Researcher: A helix lysine sits amid the acidic and nonpolar residues of this site on a DUF2513 domain-containing protein from an unclassified Pseudovibrio.

The target sequence is: MQKLANKRDMDLVRDLLLKIESGEKVFEITSDEESAILGCDPIGMSQEEAHKLEYHLRLLDDAGLIVGLSIAGGGHVYIERISWAGHDFLDSVRDEEIWKKTKEGATKIGGFTVEMLTGIAKAFLKIKAKELLGVEL

The starting nanobody is: QVQLQESGGGLVQAGGSLRLSCAASGTTFGLLDMGWYRQAPGKERELVAGITFYGEKDYADSVKSRFTISRDNAKNTVYLQMNSLKPEDTAVYYCAAKWTSGGEYDYWGQGTQVTVSS

The two are predicted to dock like this:
């Protein structure tokens, strides 16, 4: 059983970028166990969930979607900004309907890269633009 | 889309307690800032309590010390514990969510009625 398997969660990738875009440069990613040691109220954050969040932030940095990731003691995360590539990806997948279709398409192909997800999302955006506006992009 | 569903409202006598719940779906709940608003008949909707995605809380002065906001990310749920209820707390209570710090709330529930009798 791979309960702690470090598998990419596409929804989390997108949602983290949305959160960072909102202006949140500092994250506190502390499990309830660690929070109890520090005297903080629990919020339902398991060690597994805290690990998953940190892992995905590191993946975003590795993939060049964010710039200036720094993780300090106490689960304190700092991010300078979203990169150009990160903005391009996020703008492609921001729409919930496009994101759903992008995930379905990527699943049928059997694999994911940022480039592939972006390409699939842009294809659906062109279809949506034609349907709504009468414009071919 | 984020969907929010409130529960736990009802009729209660002054001095009593109620606990409101709001279940969220359709997104990564642990990244959302959450809040409770209320609107009494003929009044504007007002913020009651907020909690950031990392657990920092704030309250309207009128409910400070009587109400407690909390969240359980494992259950995708935010709570409002309301103690020492007063007739002026009578309102429809709305759950709300946002991505943007300092911004307006983007997602809203349909509301749950709380009625406090004297």
């Amino acid at each position: 059983m791979q309960k702690l398997a470090n598998k990419r969660d596409m929804d989390l990738v997108r949602d983290l970028l949305l959160k960072i875009e909102s202006g949140e440069k500092v994250f506190e990613i502390t499990s309830d166990e660690e929070s109890a040691i520090l005297g903080c109220d629990p919020i339902g954050m398991s060690q597994e969930e805290a690990h998953k969040l940190e892992y995905h932030l590191r993946l975003l940095d590795d993939a060049g979607l964010i710039v200036g990731l720094s993780i300090a003691g106490g689960g304190h995360v700092y991010i300078e900004r979203i990169s150009w590539a990160g903005h391009d990806f996020l703008d492609s997948v921001r729409d919930e309907e496009i994101w759903k279709k992008t995930k379905e398409g990527a699943t049928k192909i059997g694999g994911f890269t940022v480039e592939m997800l972006t390409g699939i999302a842009k294809a659906f955006l062109k279809i949506k633009a034609k349907e709504l506006l009468g414009v071919e992009l | 889309q984020v969907q929010l569903q409130e529960s736990g409202g009802g009729l209660v006598q002054a001095g009593g307690s109620l606990r409101l719940s709001c279940a969220a779906s359709g997104t990564t709940f642990g990244l959302l800032d959450m809040g409770w608003y209320r609107q009494a008949p003929g009044k504007e909707r007002e913020l009651v309590a907020g909690i950031t995605f990392y657990g920092e809380k704030d309250y309207a002065d009128s409910v400070k010390s009587r109400f407690t906001i909390s969240r359980d990310n494992a259950k995708n749920t935010v709570y409002l514990q309301m103690n020492s209820l007063k007739p002026e707390d009578t309102a429809v209570y709305y759950c709300a969510a946002k991505w943007t710090s300092g911004g307006e709330y983007d997602y809203w529930g349909q509301g749950t009625q709380v009625t406090v009798s004297s």

How does the binder meet that lysine?

Modeller: Target Lys19 contacts all three binding loops, CDR1, CDR2 and CDR3. These structures and outcomes come from prediction rather than measurement, so real binding may differ. Numbering is sequential along each chain, not by an antibody scheme. Every edit is to the binder, and each mutant is compared with the template, the best design so far.

Researcher: Good or bad for binding: p.Gly55Ser?

Modeller: Gly55 in CDR2 grazes target Ile43. The prediction is very bad, with no reliable binding pose. There may be little room for a side chain, or the loop may need glycine's flexibility.

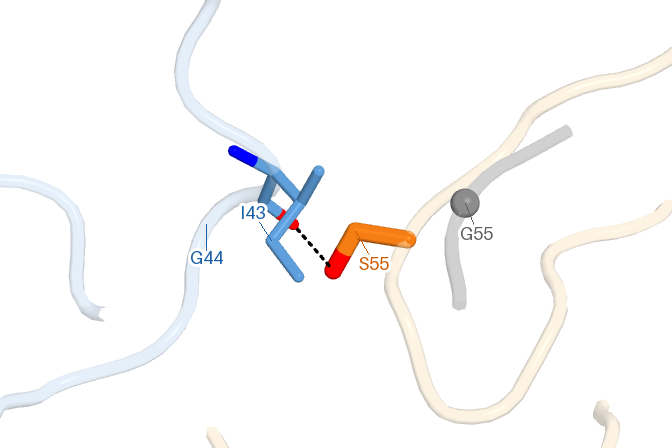
The p.Gly55Ser edit, with the old residue gray, the new one orange, and target Ile43 and Gly44 blue. Only one of the repeated predictions is pictured each time, with dashes for its possible hydrogen bonds; the discussion ignores those that don't recur across predictions.

Researcher: Would dropping the mutant with p.Leu31Gly, p.Tyr54Arg and p.Lys57Asn mean missing a better binder?

Modeller: Leu31 in CDR1 rests against target Asp15 and Leu16 and makes a backbone hydrogen bond to Lys19. In CDR2, Tyr54 lies against target Glu28, and Lys57 forms a salt bridge with target Asp41. Drop it; predicted binding declines sharply. No convincing complex emerges, and no single edit can be blamed.

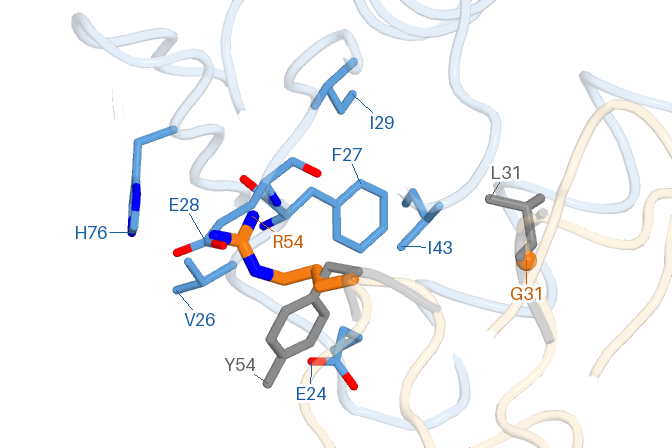
The p.Leu31Gly and p.Tyr54Arg edits overlaid on the template's pose, with target Glu24, Phe27, Glu28 and Ile43.

Researcher: Is p.Leu31Tyr a gain or a loss?

Modeller: It replaces that same leucine beside target Asp15 and Leu16. The model suggests a loss and leaves the pose uncertain. A bulky ring probably fits this helix surface less well.

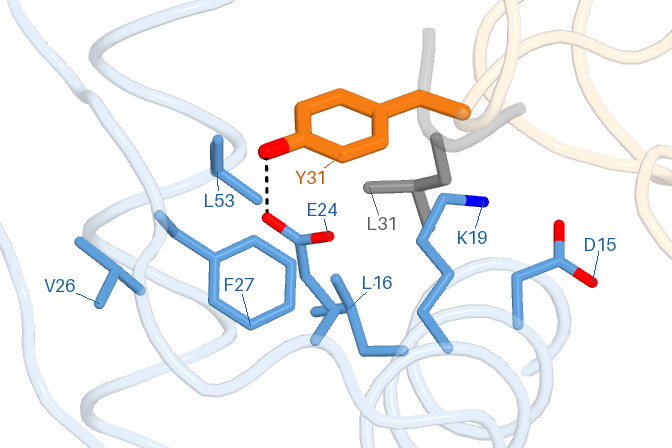
The p.Leu31Tyr edit with target Asp15, Leu16, Lys19 and Phe27.

Researcher: Describe how the mutant with p.Thr28Met, p.Leu31Asp and p.Ser101Gly binds compared with the template.

Modeller: Besides Leu31's helix contacts, Thr28 in CDR1 touches target Leu12 and hydrogen-bonds to Asp15, while Ser101 in CDR3 hydrogen-bonds to target Glu24. The mutant is predicted to bind far more weakly, with no dependable placement. An aspartate near target Asp15 could be repelled, though the edits' effects cannot be separated.

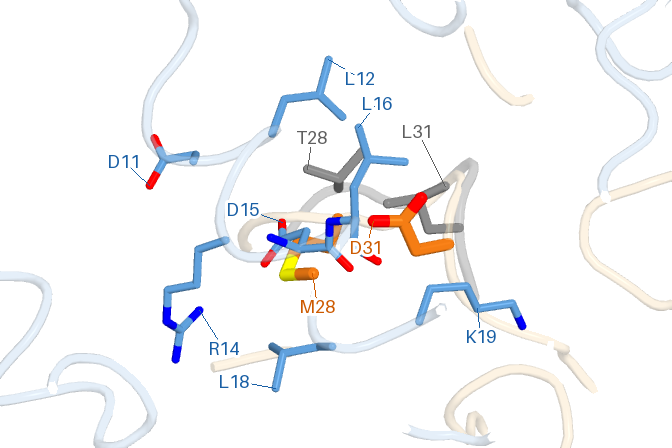
The p.Leu31Asp and p.Thr28Met edits overlaid on the template's pose, with target Leu12, Asp15, Leu16 and Lys19.

Researcher: Is p.Asp33Asn good or bad?

Modeller: Asp33 in CDR1 forms a salt bridge with target Lys19. The computed effect is very bad, and the pose is unresolved. Asparagine is similar in size but neutral, so the charge probably matters.

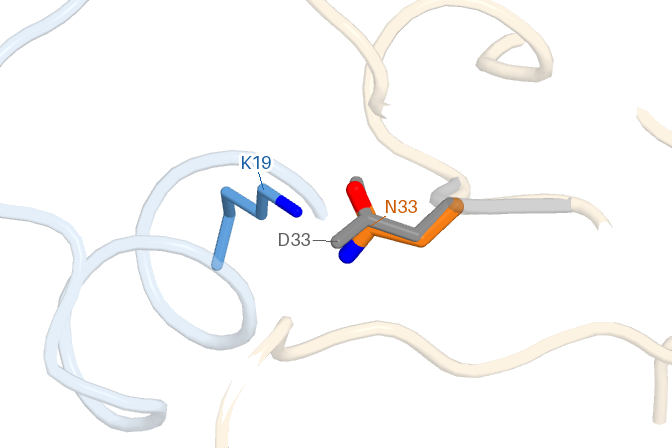
The p.Asp33Asn edit overlaid on the template's pose, with target Lys19.

Researcher: I'm tempted to drop the mutant with p.Thr28Lys, p.Asp58Asn and p.Gly103Glu. Would I miss a better binder?

Modeller: Thr28 meets target Leu12 and Asp15, whereas Asp58 in CDR2 and Gly103 in CDR3 have no lasting target contact. No; binding is expected to fall steeply, and no trustworthy pose appears. Losing threonine's hydroxyl could contribute, but so could the other edits.

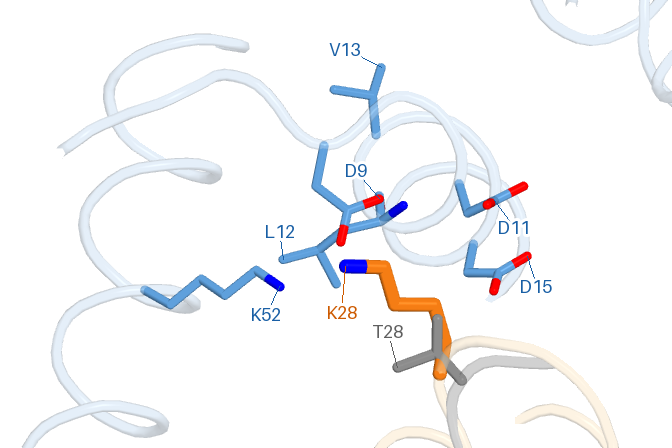
The p.Thr28Lys edit overlaid on the template's pose, with target Asp11, Leu12 and Asp15.

Researcher: In your view, is p.Lys57Asn alone a gain or a loss?

Modeller: Lys57 pairs with target Asp41. Seemingly a loss, going by the prediction, with the binder's placement in doubt. The likely cost is the salt bridge, which a short, neutral side chain cannot make.

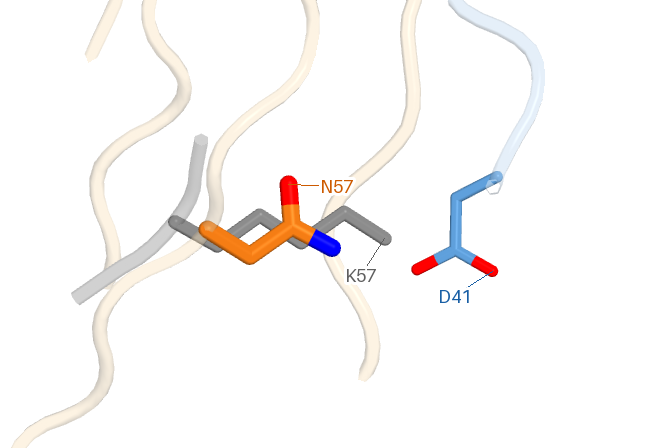
The p.Lys57Asn edit with target Asp41.

Researcher: How does p.Gly26Arg compare with the template?

Modeller: Gly26 in CDR1 only brushes target Glu96. The mutant is predicted to bind more tightly and replaces the starting design as the template. Arg26 forms salt bridges with target Asp15 and Glu96. These apparently outweigh the like charge of nearby target Arg14 and the loss of hydrogen bonds to target Asp15 from binder Thr27 and the Thr28 backbone.

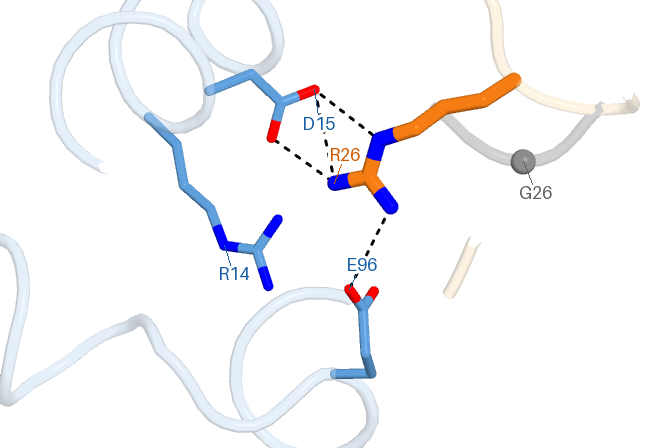
The p.Gly26Arg edit with target Arg14, Asp15 and Glu96.

Researcher: Good or bad for binding: p.Tyr54Ser?

Modeller: Tyr54 leans on target Glu28. Bad, by prediction. Ser54 merely skims target Ile43. Binder Lys57 loses its salt bridge, and framework Arg71 and Asn73 lose their respective packing and backbone hydrogen bond with target Ile43, although Asn73 gains contact with target Glu49. The ring may steady this whole side of the interface.

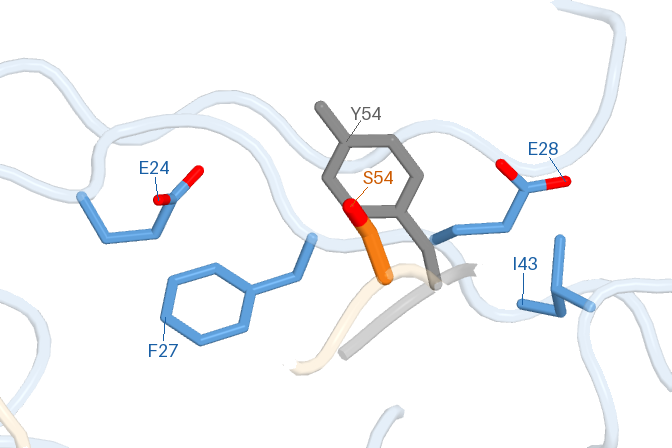
The p.Tyr54Ser edit with target Glu24, Phe27, Glu28 and Ile43.

Researcher: Would I miss a better binder by dropping the combination of p.Asp33Trp, p.Trp99Leu and p.Thr100Gln?

Modeller: Asp33 pairs with target Lys19. In CDR3, Trp99 lies against target Asp15 and Lys19, and Thr100 hydrogen-bonds to target Ser22 and touches Gly23. No; modelled binding declines. The binder sits differently, with Trp33 against target Asp15 and Lys19, Leu99 scarcely reaching Lys19, and Gln100 grazing target Asp9, Leu12, Asp15 and Lys52. The new tryptophan may partly substitute for the old one.

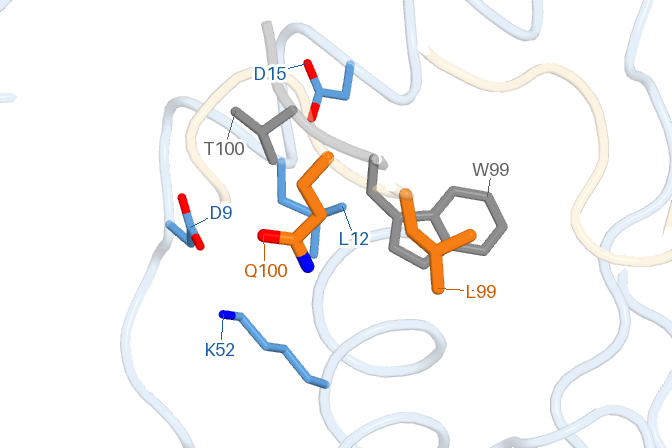
The p.Thr100Gln and p.Trp99Leu edits, with the template overlaid on the new pose, and target Asp9, Leu12, Asp15 and Lys52.

Researcher: Is p.Gly55Ile a gain or a loss?

Modeller: Gly55 still lightly touches target Ile43. A large predicted loss, without a credible pose. Small, polar serine and bulky, nonpolar isoleucine both fare badly, suggesting a need for glycine itself.

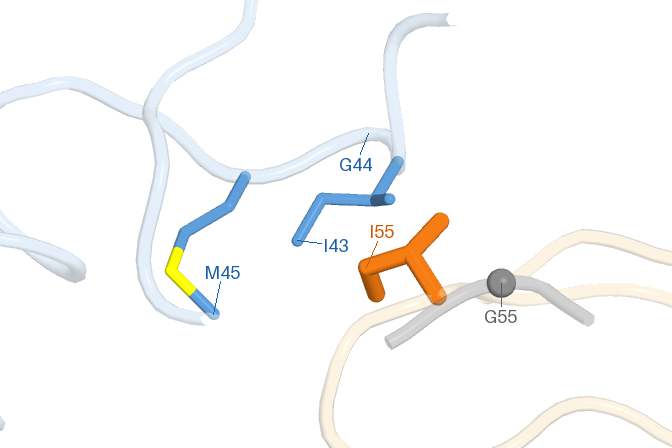
The p.Gly55Ile edit with target Ile43, Gly44 and Met45.

Researcher: Describe binding with p.Arg26Gly, p.Tyr54His and p.Thr100Ser together.

Modeller: Arg26 bridges to target Asp15 and Glu96, Tyr54 meets target Glu28, and Thr100 engages target Ser22 and Gly23. Computed binding is tighter, so this becomes the template.

His54 keeps the packing against target Glu28 and adds a hydrogen bond to its backbone. Gly26 has no stable contact, and Ser100 just reaches target Ser22. Binder Thr28 regains its backbone hydrogen bond to target Asp15, Trp99 gains one to target Ser22, and Leu31 loses contact with target Leu12. The added hydrogen bonds may help, but this mutant cannot show which edit deserves credit.

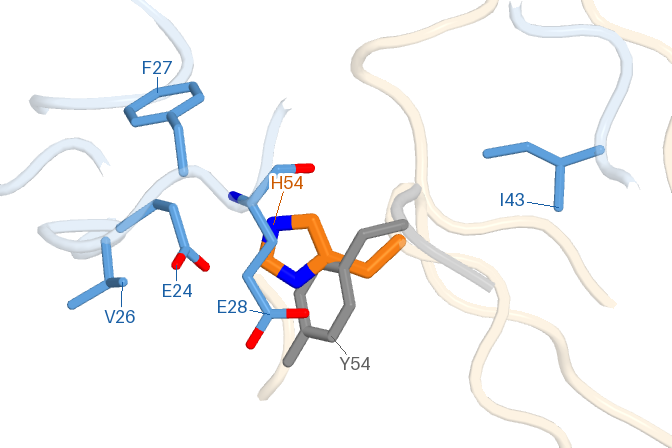
The p.Tyr54His edit with target Glu24, Phe27, Glu28 and Ile43.

Researcher: Good or bad: p.Gly102Ser?

Modeller: Gly102 in CDR3 has no persistent target contact. Good, the model predicts, and the edit joins the template. Ser102 has none either, but binder Asn73 now settles against target Gly44, and Ser100 against target Ser22. Direct contacts do not explain the gain; serine might restrain the loop.

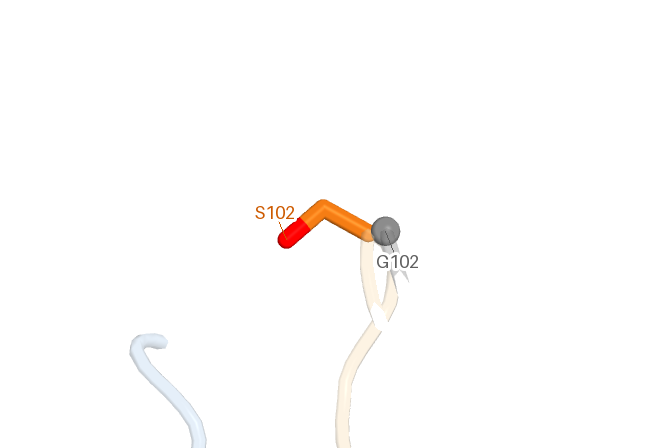
The p.Gly102Ser edit, with no target residue near enough to draw.

Researcher: If I drop p.Trp99Tyr, do I miss a better binder?

Modeller: Trp99 covers target Asp15, Leu18 and Lys19, with backbone hydrogen bonds to Lys19 and Ser22. No; predicted binding is far weaker. The pose changes, with Tyr99 hydrogen-bonding to target Asp9 and lying against Asp9, Asp11, Leu12 and Asp15. Tryptophan's broader ring probably helps hold the original orientation.

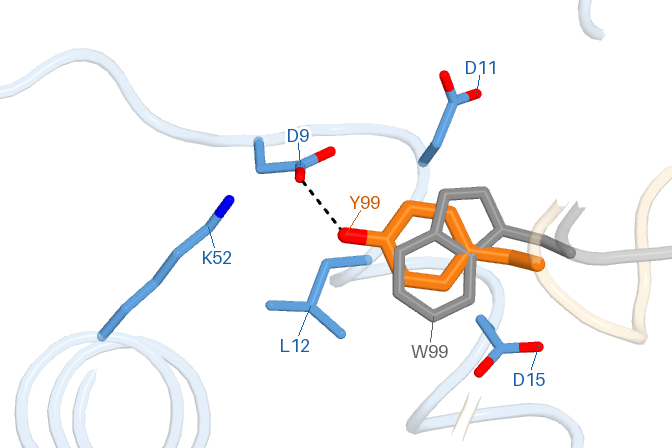
The p.Trp99Tyr edit, with the template overlaid on the new pose, and target Asp9, Asp11, Leu12 and Asp15.

Researcher: Do you see p.Ser100Thr as a gain or a loss?

Modeller: Ser100 touches target Ser22 and hydrogen-bonds to its backbone. A loss is expected, so serine stays. Threonine makes the same contacts, leaving the difference unexplained, but this reversal suggests that p.Thr100Ser contributes to the earlier combined gain.

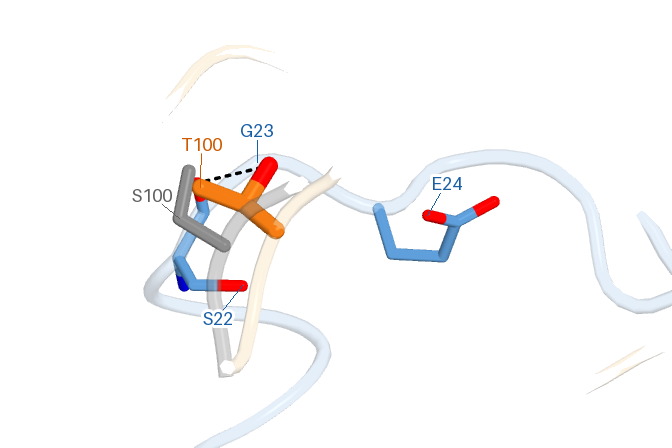
The p.Ser100Thr edit with target Ser22, Gly23 and Glu24.

Researcher: Which design is best overall?

Modeller: The one carrying p.Tyr54His, p.Thr100Ser and p.Gly102Ser, with position 26 back to glycine. It is predicted to bind far better than the start, with moderate confidence in its interface.

Its sequence is: QVQLQESGGGLVQAGGSLRLSCAASGTTFGLLDMGWYRQAPGKERELVAGITFHGEKDYADSVKSRFTISRDNAKNTVYLQMNSLKPEDTAVYYCAAKWSSSGEYDYWGQGTQVTVSS

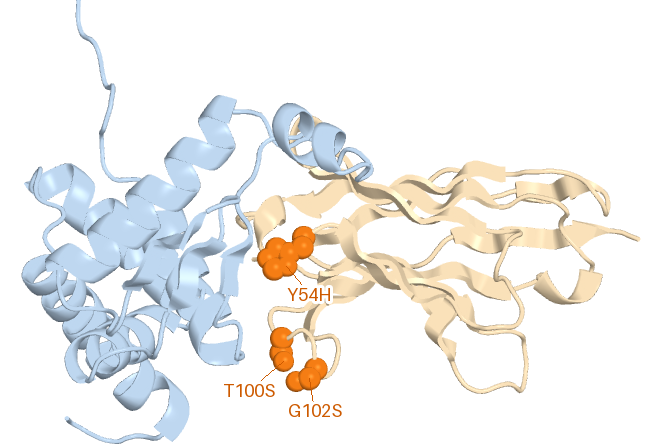
The final complex, with the target pale blue, the binder pale orange, and side chains that differ from the start as orange spheres.

Researcher: What does this target want from a binder?

Modeller: Around target Lys19 and its helix, the predictions favor a negative charge at binder position 33, leucine at 31 and tryptophan's broad ring at 99. Binder Thr28 offers a hydroxyl to target Asp15, though no mutant isolates its value.

In CDR2, they favor a ring at 54 against target Glu28, glycine at 55, and a positive charge at 57 facing target Asp41. Framework Arg71, Asn73 and Ala74 hold the target loop at Ile43 and Gly44. In CDR3, serine is preferred to threonine at 100 and to glycine at 102.

They argue against neutralizing the salt bridges at binder positions 33 and 57, adding a side chain at 55, putting tyrosine at 31, or trading the ring at 54 for serine or the tryptophan at 99 for something smaller.